The target is a putative (di)nucleoside polyphosphate hydrolase from the Bacillaceae; the chain shown may be one domain of it. The binding site combines strands, loops and a helical surface, with hydrophobic side chains close to charged ones. A 66-residue minibinder meets it mainly through three strands.

Target sequence: MKTRKAVGAIVTHKNRFLIVRKVTINTRMGKELQNGMWDFVKGGVEDEDETVEASMRRELLEETGSVAYTLKKRFNETISFAFPENIQTKIGYYNQITTMFHFEYVGDGKDLEANDKEINQICFVHEQALLSLLEHEESKEFVTRNRSQIISEK

Starting binder: QRLQVEMYYAQARKGESDEEVKERGLKNFKKELKKKGITLDSSWKVFPDVDEDGELPIVAIKKLPQ

The two are predicted to dock like this:
């Protein structure tokens, strides 16, 4: 069995953070509706993607409608977890490793549009609101551990 | 953990101070929430800060029971 590869982006604009409300989840049987969950833009790496950066830019375009992102860094730290054993045999993956990136949004806001099949809301928020909105502890912990690499203190 | 989240964008007007935008924005936000039957009581955490570009919303978050 294999490792499932995913990508995720912490996107900033003027030290504010992009956050999206995801309303679907991908399953083996297809997309299913869920209660909305706030998180960073994340998605799976596809075979057609030439690089993990290309995967990340494709996900940003798909979820936000924009290509106006400048890569700031690829983090050395990943987010990883093991699938429950009953899921492993169904999907053929032991675990998932998510490669994390920092991007700066360099557009004017007018090109941002939620993909209403997967995302019903996009916004930028201050760090304090971000930490209250992030529902997955691993996302909250990741941004907290890496804060100094993301935020420019003045 | 489950959240109820409400957001409101207050556009800054020329010559308004940050405090004036925040105060007007919060007043209008409460008015819109009242139309939905929502009152911002102590169960809500409110982040009223706005920016000069109007790109930062006022955010209200209520944690829901499991």
């Amino acid at each position: 069995m294999k490792t499932r590869k995913a990508v995720g982006a912490i996107v900033t604009h003027k030290n504010r953070f992009l956050i999206v409300r995801k309303v679907t989840i991908n399953t083996r049987m297809g997309k299913e509706l869920q209660n909305g969950m706030w998180d960073f833009v994340k998605g799976g790496v596809e075979d057609e993607d030439e690089t993990v950066e290309a995967s990340m830019r494709r996900e940003l375009l798909e979820e936000t409608g924009s290509v106006a992102y400048t890569l700031k860094k690829r983090f050395n730290e990943t987010i990883s977890f093991a699938f429950p054993e009953n899921i492993q045999t169904k999907i053929g993956y032991y675990n998932q490793i998510t490669t994390m990136f920092h991007f700066e949004y360099v557009g004017d806001g007018k090109d941002l549009e939620a993909n209403d099949k997967e995302i019903n809301q996009i916004c930028f928020v201050h760090e304090q609101a971000l930490l209250s909105l992030l529902e997955h502890e691993e996302s909250k912990e990741f941004v907290t551990r890496n804060r100094s690499q993301i935020i420019s203190e003045k | 953990q489950r959240l109820q989240v409400e957001m409101y964008y207050a556009q800054a007007r020329k010559g308004e101070s940050d405090e004036e935008v925040k105060e007007r924005g919060l007043k209008n936000f409460k008015k819109e929430l009242k139309k939905k039957g929502i009152t911002l009581d102590s169960s809500w955490k409110v982040f009223p800060d706005v920016d000069e570009d109007g790109e930062l919303p006022i955010v209200a978050i209520k944690k829901l029971p499991q």

All structures and binding effects described here come from computation, not from measurement. Each round alters the template, meaning the best design so far, and is compared with it.

## Round 1: Asp51 and Val59

The first variant is p.Asp51Gln/p.Val59Met. Binder Asp51, in strand 2, forms a salt bridge with target Arg16, and Val59, in strand 3, rests against target Ala129. Given these substitutions, the model expects diminished binding. No reliable pose emerges. Losing the charge or crowding Ala129 could be responsible, but the pair does not separate these effects.

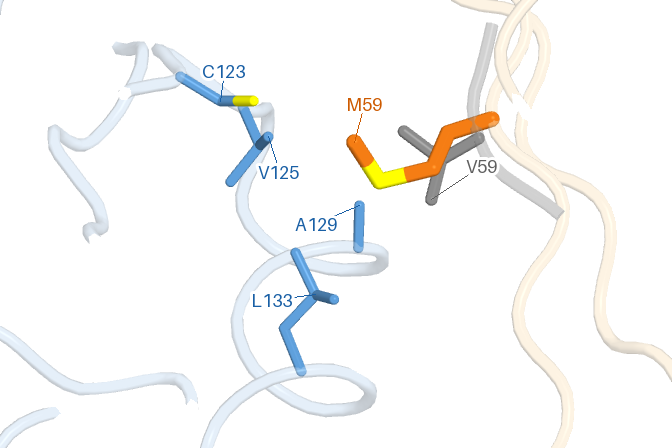
The p.Val59Met site, with the old side chain gray, the new one orange, and target Cys123, Val125, Ala129 and Leu133 blue. Here and below, any dashes link polar atoms that lie close in one sampled model; the text follows the consensus of the predictions, so the two can differ.

## Round 2: Leu3 and Phe47

In p.Leu3Arg/p.Phe47Ser, strand 1 gives up a leucine touching target Leu133 and Glu135, and strand 2 a ring lying on target Gln128, Ala129 and Ser132. According to the prediction, the binder becomes far worse at holding the target. Its placement is uncertain. Exchanging two hydrophobic side chains for polar ones plausibly undermines packing on the helical surface.

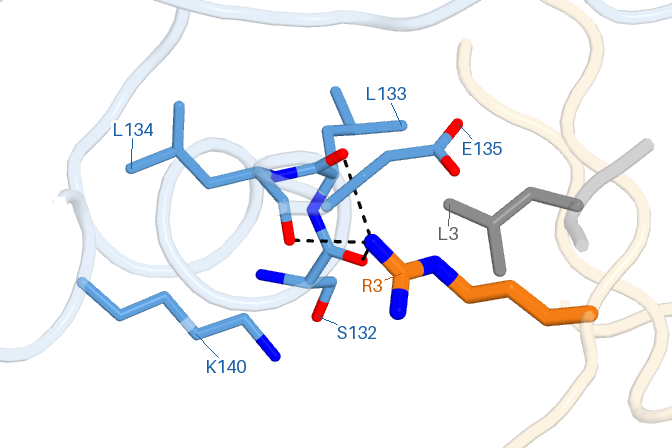
Substitution p.Leu3Arg near target Ser132, Leu133 and Glu135.

## Round 3: Leu3 and Glu55

The pair p.Leu3Tyr/p.Glu55His changes the same leucine beside target Leu133, along with a strand 3 glutamate that hydrogen-bonds to target His13. Modeling suggests a large loss of affinity. With no dependable structure, neither the added bulk nor the lost acid can be singled out.

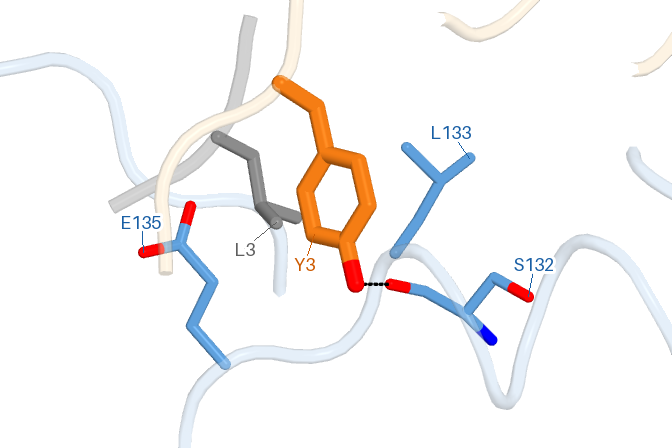
Substitution p.Leu3Tyr near target Ser132, Leu133 and Glu135.

## Round 4: Val5 and Leu56

Binder Val5, in strand 1, contacts target Trp38 and Leu133, while Leu56, in strand 3, contacts target Arg16, Val125 and His126. Set against the template, p.Val5Ser/p.Leu56Glu is a weaker predicted binder. The model cannot place it with confidence. Both substitutions bring polar groups toward nonpolar surface, which may cost more than an acid near Arg16 could repay.

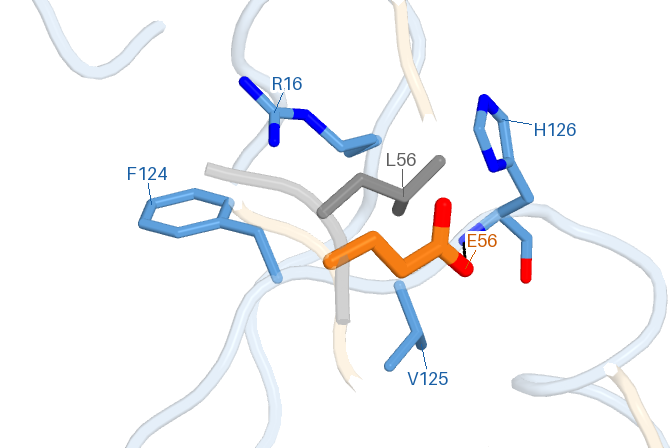
Substitution p.Leu56Glu near target Arg16, Val125 and His126.

## Round 5: Phe47 and Asp51

The variant p.Phe47Leu/p.Asp51Pro replaces the ring on the target helix and the acid paired with target Arg16. Its computed binding falls below the template's, and its pose is unresolved. Leucine offers less flat surface, while proline removes a charge and restricts the strand's backbone; either might matter.

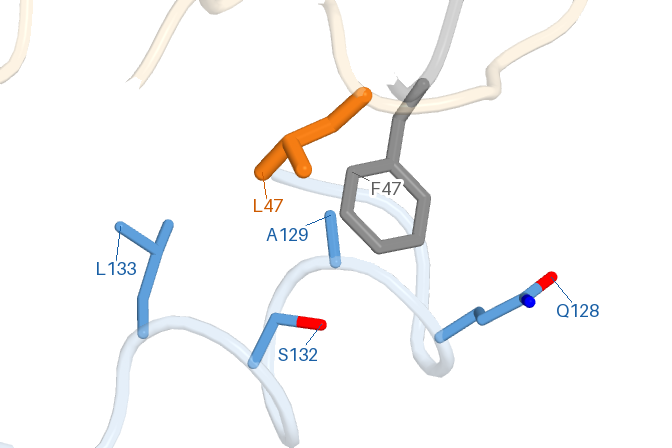
Substitution p.Phe47Leu near target Gln128, Ala129 and Ser132.

## Round 6: Leu56

The single substitution p.Leu56Gly removes the side chain that contacts target Arg16, Val125 and His126. For this variant, predicted binding improves. Gly56 only grazes Arg16, but binder Asp49 now settles against target His126. In this template, removing the leucine or loosening the backbone may let the neighboring strand fit better. The variant becomes the template.

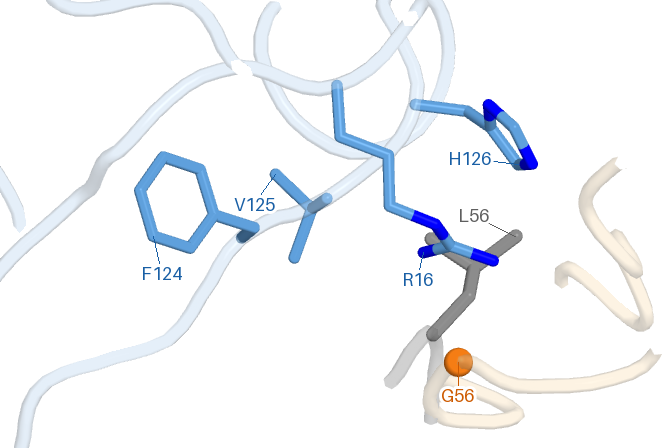
Substitution p.Leu56Gly near target Arg16, Val125 and His126.

## Round 7: Asp51

Here p.Asp51Gln appears alone, changing a residue still salt-bridged to target Arg16. Given this substitution, the model expects greatly diminished binding. Gln51 finds no lasting contact with the target. An amide can form hydrogen bonds but cannot balance arginine's positive charge, so the carboxylate is probably what matters.

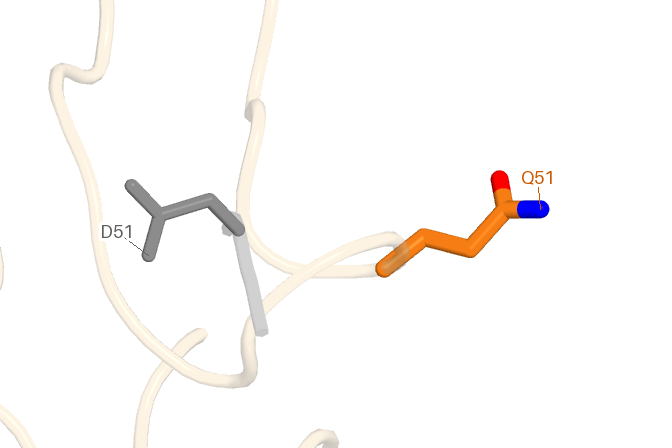
Substitution p.Asp51Gln, with the old binder laid onto the new pose and no target residue close enough to draw.

## Round 8: Pro57

Binder Pro57, in strand 3, only brushes target Arg16, Phe124 and Val125. According to the prediction, p.Pro57Gln makes the binder far better at holding the target.

Gln57 lies against Arg16 and Val125, hydrogen-bonds to the backbone of target Phe124 and His126, and makes a further hydrogen bond to His126. Binder Met7 gains contact with Val125, Phe47 a backbone hydrogen bond with His126, and Asp49 a salt bridge with Arg16. Glutamine's amide both donates and accepts hydrogen bonds, which likely suits this exposed stretch of target backbone. The substitution is carried forward.

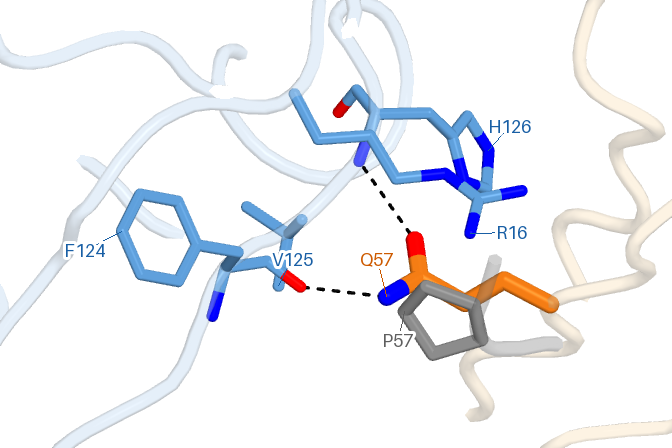
Substitution p.Pro57Gln near target Arg16, Phe124, Val125 and His126, with the old binder laid onto the new pose.

## Round 9: Val50 and Glu55

The pair p.Val50Ala/p.Glu55Asp shortens two binder residues. Val50, in strand 2, skims target Arg16, and Glu55 shares a backbone hydrogen bond with it. Modeling suggests that the binder loses affinity. Both interactions persist, and binder Glu52 even gains a hydrogen bond to target Asn15, so the contacts do not explain the loss.

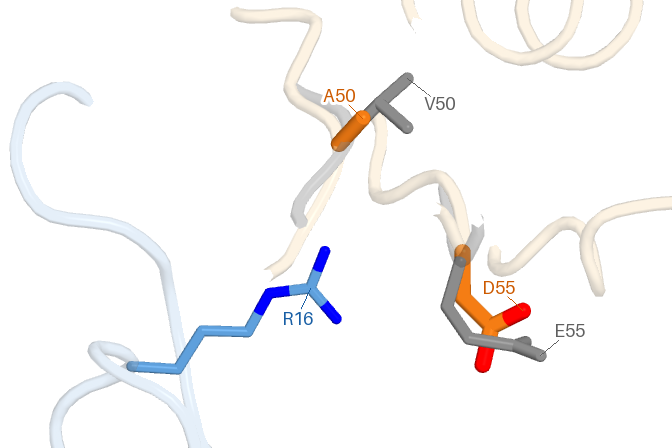
Substitutions p.Val50Ala/p.Glu55Asp near target Arg16.

## Round 10: Phe47

Binder Phe47 covers target Gln128, Ala129 and Ser132 and has a backbone hydrogen bond with target His126. Set against the template, p.Phe47Asn is a much weaker predicted binder. No convincing pose remains. A small amide probably cannot replace the ring's broad contact with the helix, a reading consistent with the paired serine and leucine substitutions earlier.

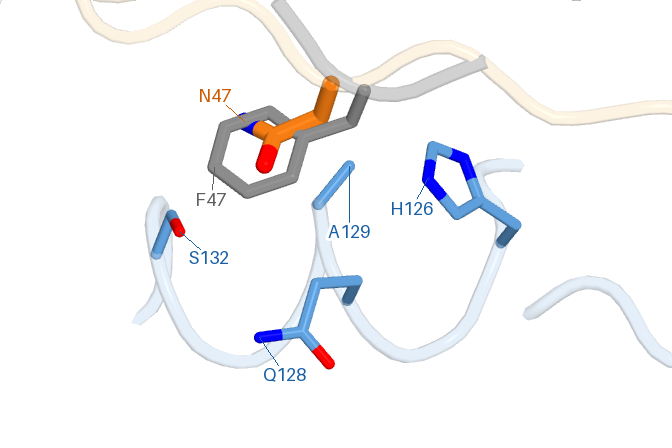
Substitution p.Phe47Asn near target His126, Gln128, Ala129 and Ser132.

## Round 11: Gln1

The substitution p.Gln1Asn shortens the binder's first residue, which makes only slight contact with target Glu135. Its computed binding is about level with the template's. Asn1 hydrogen-bonds to target Arg21, but a bond at an exposed chain end may gain little over bonding to water. The template keeps Gln1.

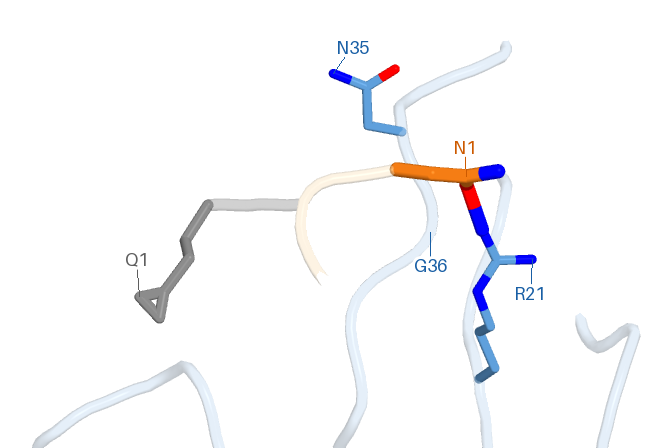
Substitution p.Gln1Asn near target Arg21, Asn35 and Gly36, with the old binder laid onto the new pose.

## Round 12: Gly56

With p.Gly56Trp, the largest side chain replaces a glycine that hardly reaches target Arg16. Predicted binding deteriorates. Trp56 makes no more contact than glycine did. Binder Glu55 gains a salt bridge to Arg16, but Phe47 loses its backbone hydrogen bond with target His126, and Gln57 leaves target Val125. The large ring may shift the strands without adding useful packing.

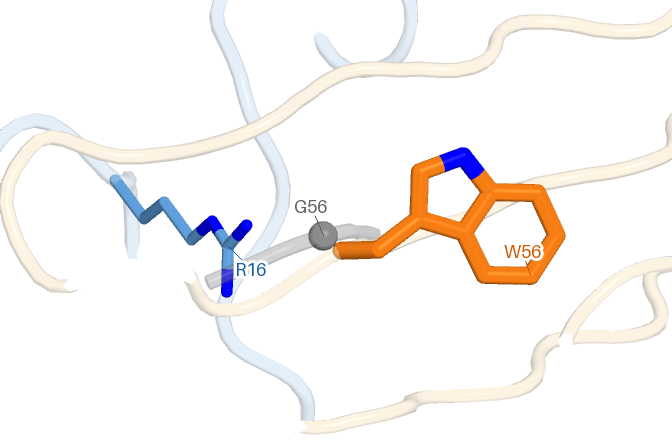
Substitution p.Gly56Trp near target Arg16.

## Round 13: Met7

Binder Met7, in strand 1, rests on target Cys123 and Val125. Given p.Met7Leu, the model expects essentially unaltered binding. Leu7 keeps the Cys123 contact and loses Val125, while binder Leu3 picks up target Trp38. One hydrophobic contact seems to offset another, and the template keeps methionine.

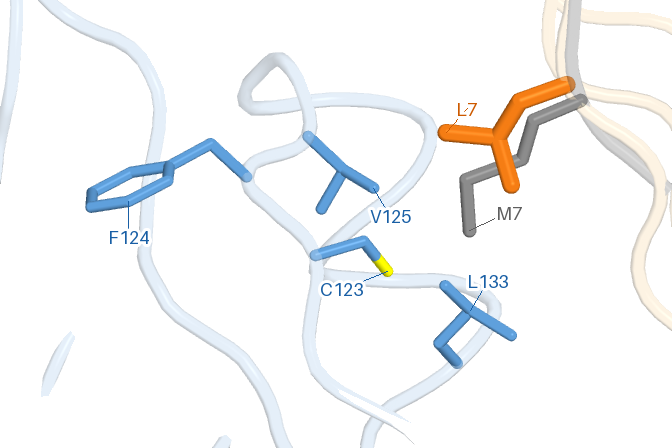
Substitution p.Met7Leu near target Cys123, Val125 and Leu133.

## Round 14: Gln57

The substitution p.Gln57Ile replaces the amide that hydrogen-bonds to target Phe124 and His126 and lies against Arg16 and Val125. According to the prediction, the binder becomes far worse at holding the target.

Ile57 merely brushes Phe124. Binder Phe47 and Glu55 lose their backbone hydrogen bonds, although Val50 gains one with Arg16, and Met7 trades target Val125 for Trp38. Isoleucine favors strands yet, like proline, has no polar side chain. This suggests that the benefit of Gln57 comes from its amide, beyond simply removing proline.

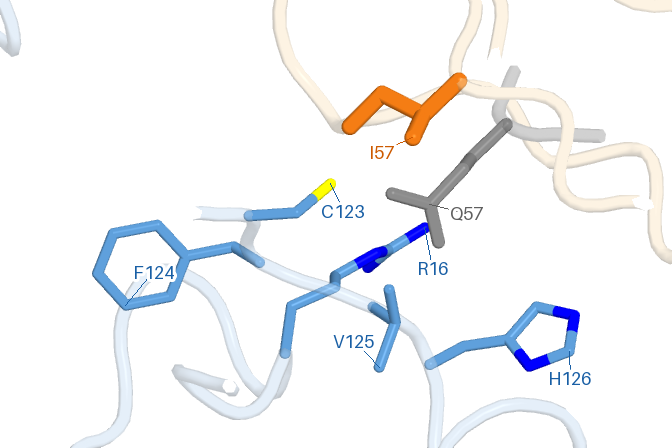
Substitution p.Gln57Ile near target Arg16, Phe124, Val125 and His126.

## Round 15: Leu3

Now p.Leu3Tyr is made alone, at the binder position touching target Leu133 and Glu135. Modeling suggests a loss of affinity. Tyr3 keeps Leu133 and reaches target Trp38 in place of Glu135, while binder Ile61, in strand 3, loses target Ser132. The longer, rigid side chain may push this end of the sheet away from the helix.

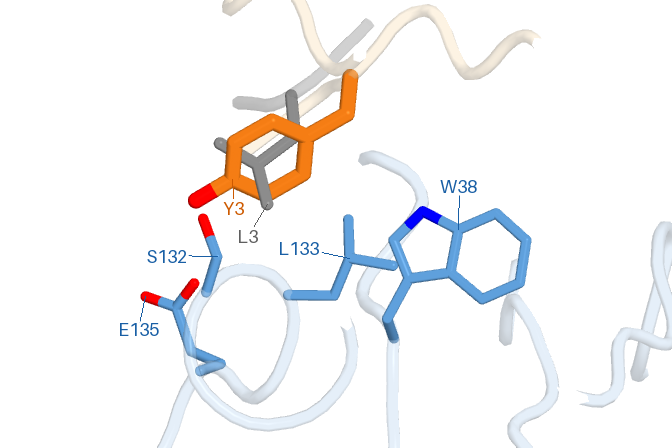
Substitution p.Leu3Tyr near target Trp38, Ser132, Leu133 and Glu135.

## Round 16: Asp49 and Asp51

Two strand 2 acids change in p.Asp49Glu/p.Asp51Thr. Asp49 forms a salt bridge with target Arg16 and touches His126, and Asp51 lies against Arg16. Set against the template, the variant is a much weaker predicted binder.

Glu49 retains only the His126 contact, and Thr51 scarcely meets Arg16. Binder Glu55 exchanges its backbone hydrogen bond with Arg16 for a salt bridge, and Gln57 trades a hydrogen bond to His126 for packing. Loss of the charge at position 51 is a plausible cause, given round 7, but Glu49 may contribute.

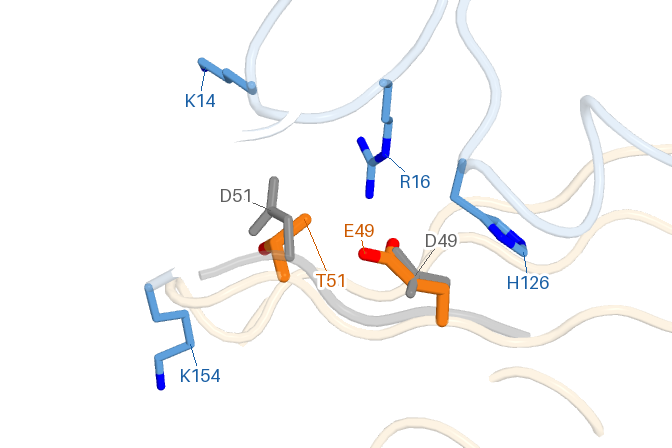
Substitutions p.Asp49Glu/p.Asp51Thr near target Lys14, Arg16 and His126.

## Round 17: Asp53 and Gly56

The pair p.Asp53Tyr/p.Gly56Leu replaces a loop aspartate salt-bridged to target Lys14 and the glycine at the fringe of target Arg16. Its computed binding rises above the template's, and both substitutions are carried forward.

Tyr53 lies against Lys14, plausibly using its ring to cover the lysine's hydrocarbon stem. Leu56 only skims Arg16, whose salt bridge with binder Asp49 gives way to one with Glu55. Neither substitution can be credited alone. With glutamine now at position 57, leucine no longer touches target Val125 and His126, so its effect may depend on its neighbors.

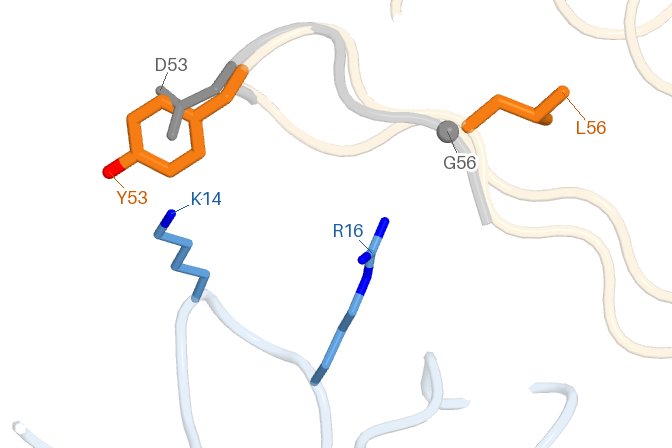
Substitutions p.Asp53Tyr/p.Gly56Leu near target Lys14 and Arg16.

## Round 18: Asp49

The substitution p.Asp49Asn neutralizes a binder residue that rests against target His126. Predicted binding persists roughly unchanged. Asn49 makes the same contact, suggesting that shape matters more than charge here when there is no salt bridge to lose. The template keeps aspartate.

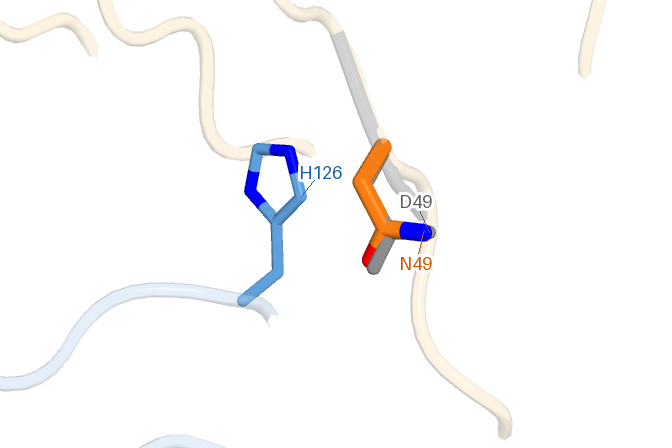
Substitution p.Asp49Asn near target His126.

## What the predictions favor

The best design is the round 17 variant, which has a confidently modeled interface and far better predicted binding than the starting binder. Because Leu56 is restored, the net change is p.Asp53Tyr/p.Pro57Gln.

Final binder: QRLQVEMYYAQARKGESDEEVKERGLKNFKKELKKKGITLDSSWKVFPDVDEYGELQIVAIKKLPQ

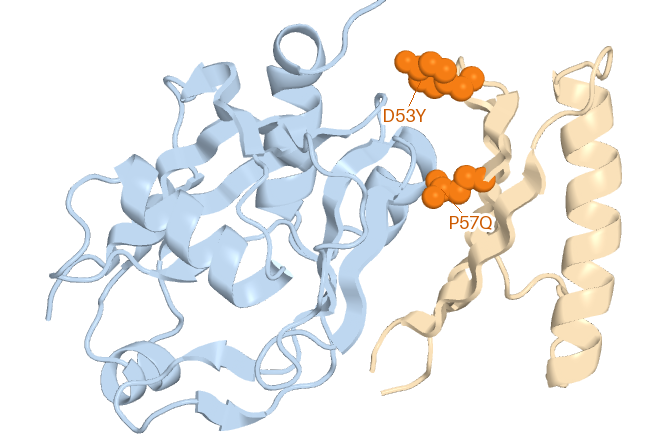
The final complex, with the target pale blue, the binder pale orange, and side chains that differ from the start as orange spheres.

The predictions favor a binder with three main anchors: glutamine at position 57 to hydrogen-bond with target Phe124 and His126, aspartate at 51 to pair with target Arg16, and phenylalanine at 47 to cover target Gln128, Ala129 and Ser132. Glu55 adds further bonds to Arg16, and Tyr53 against target Lys14 is favored in combination with Leu56.

Around these anchors, aliphatic side chains suit the modeled interface. Binder Leu3 and Val5 meet target Trp38 and Leu133, methionine or leucine at 7 meets Cys123, and Val59 and Ile61 lie along the helix, although positions 5, 59 and 61 are never tested alone. Positions 1 and 49 tolerate asparagine.

The predictions argue against a nonpolar residue at 57, a neutral one at 51, a small polar one at 47, tyrosine at 3 and tryptophan at 56.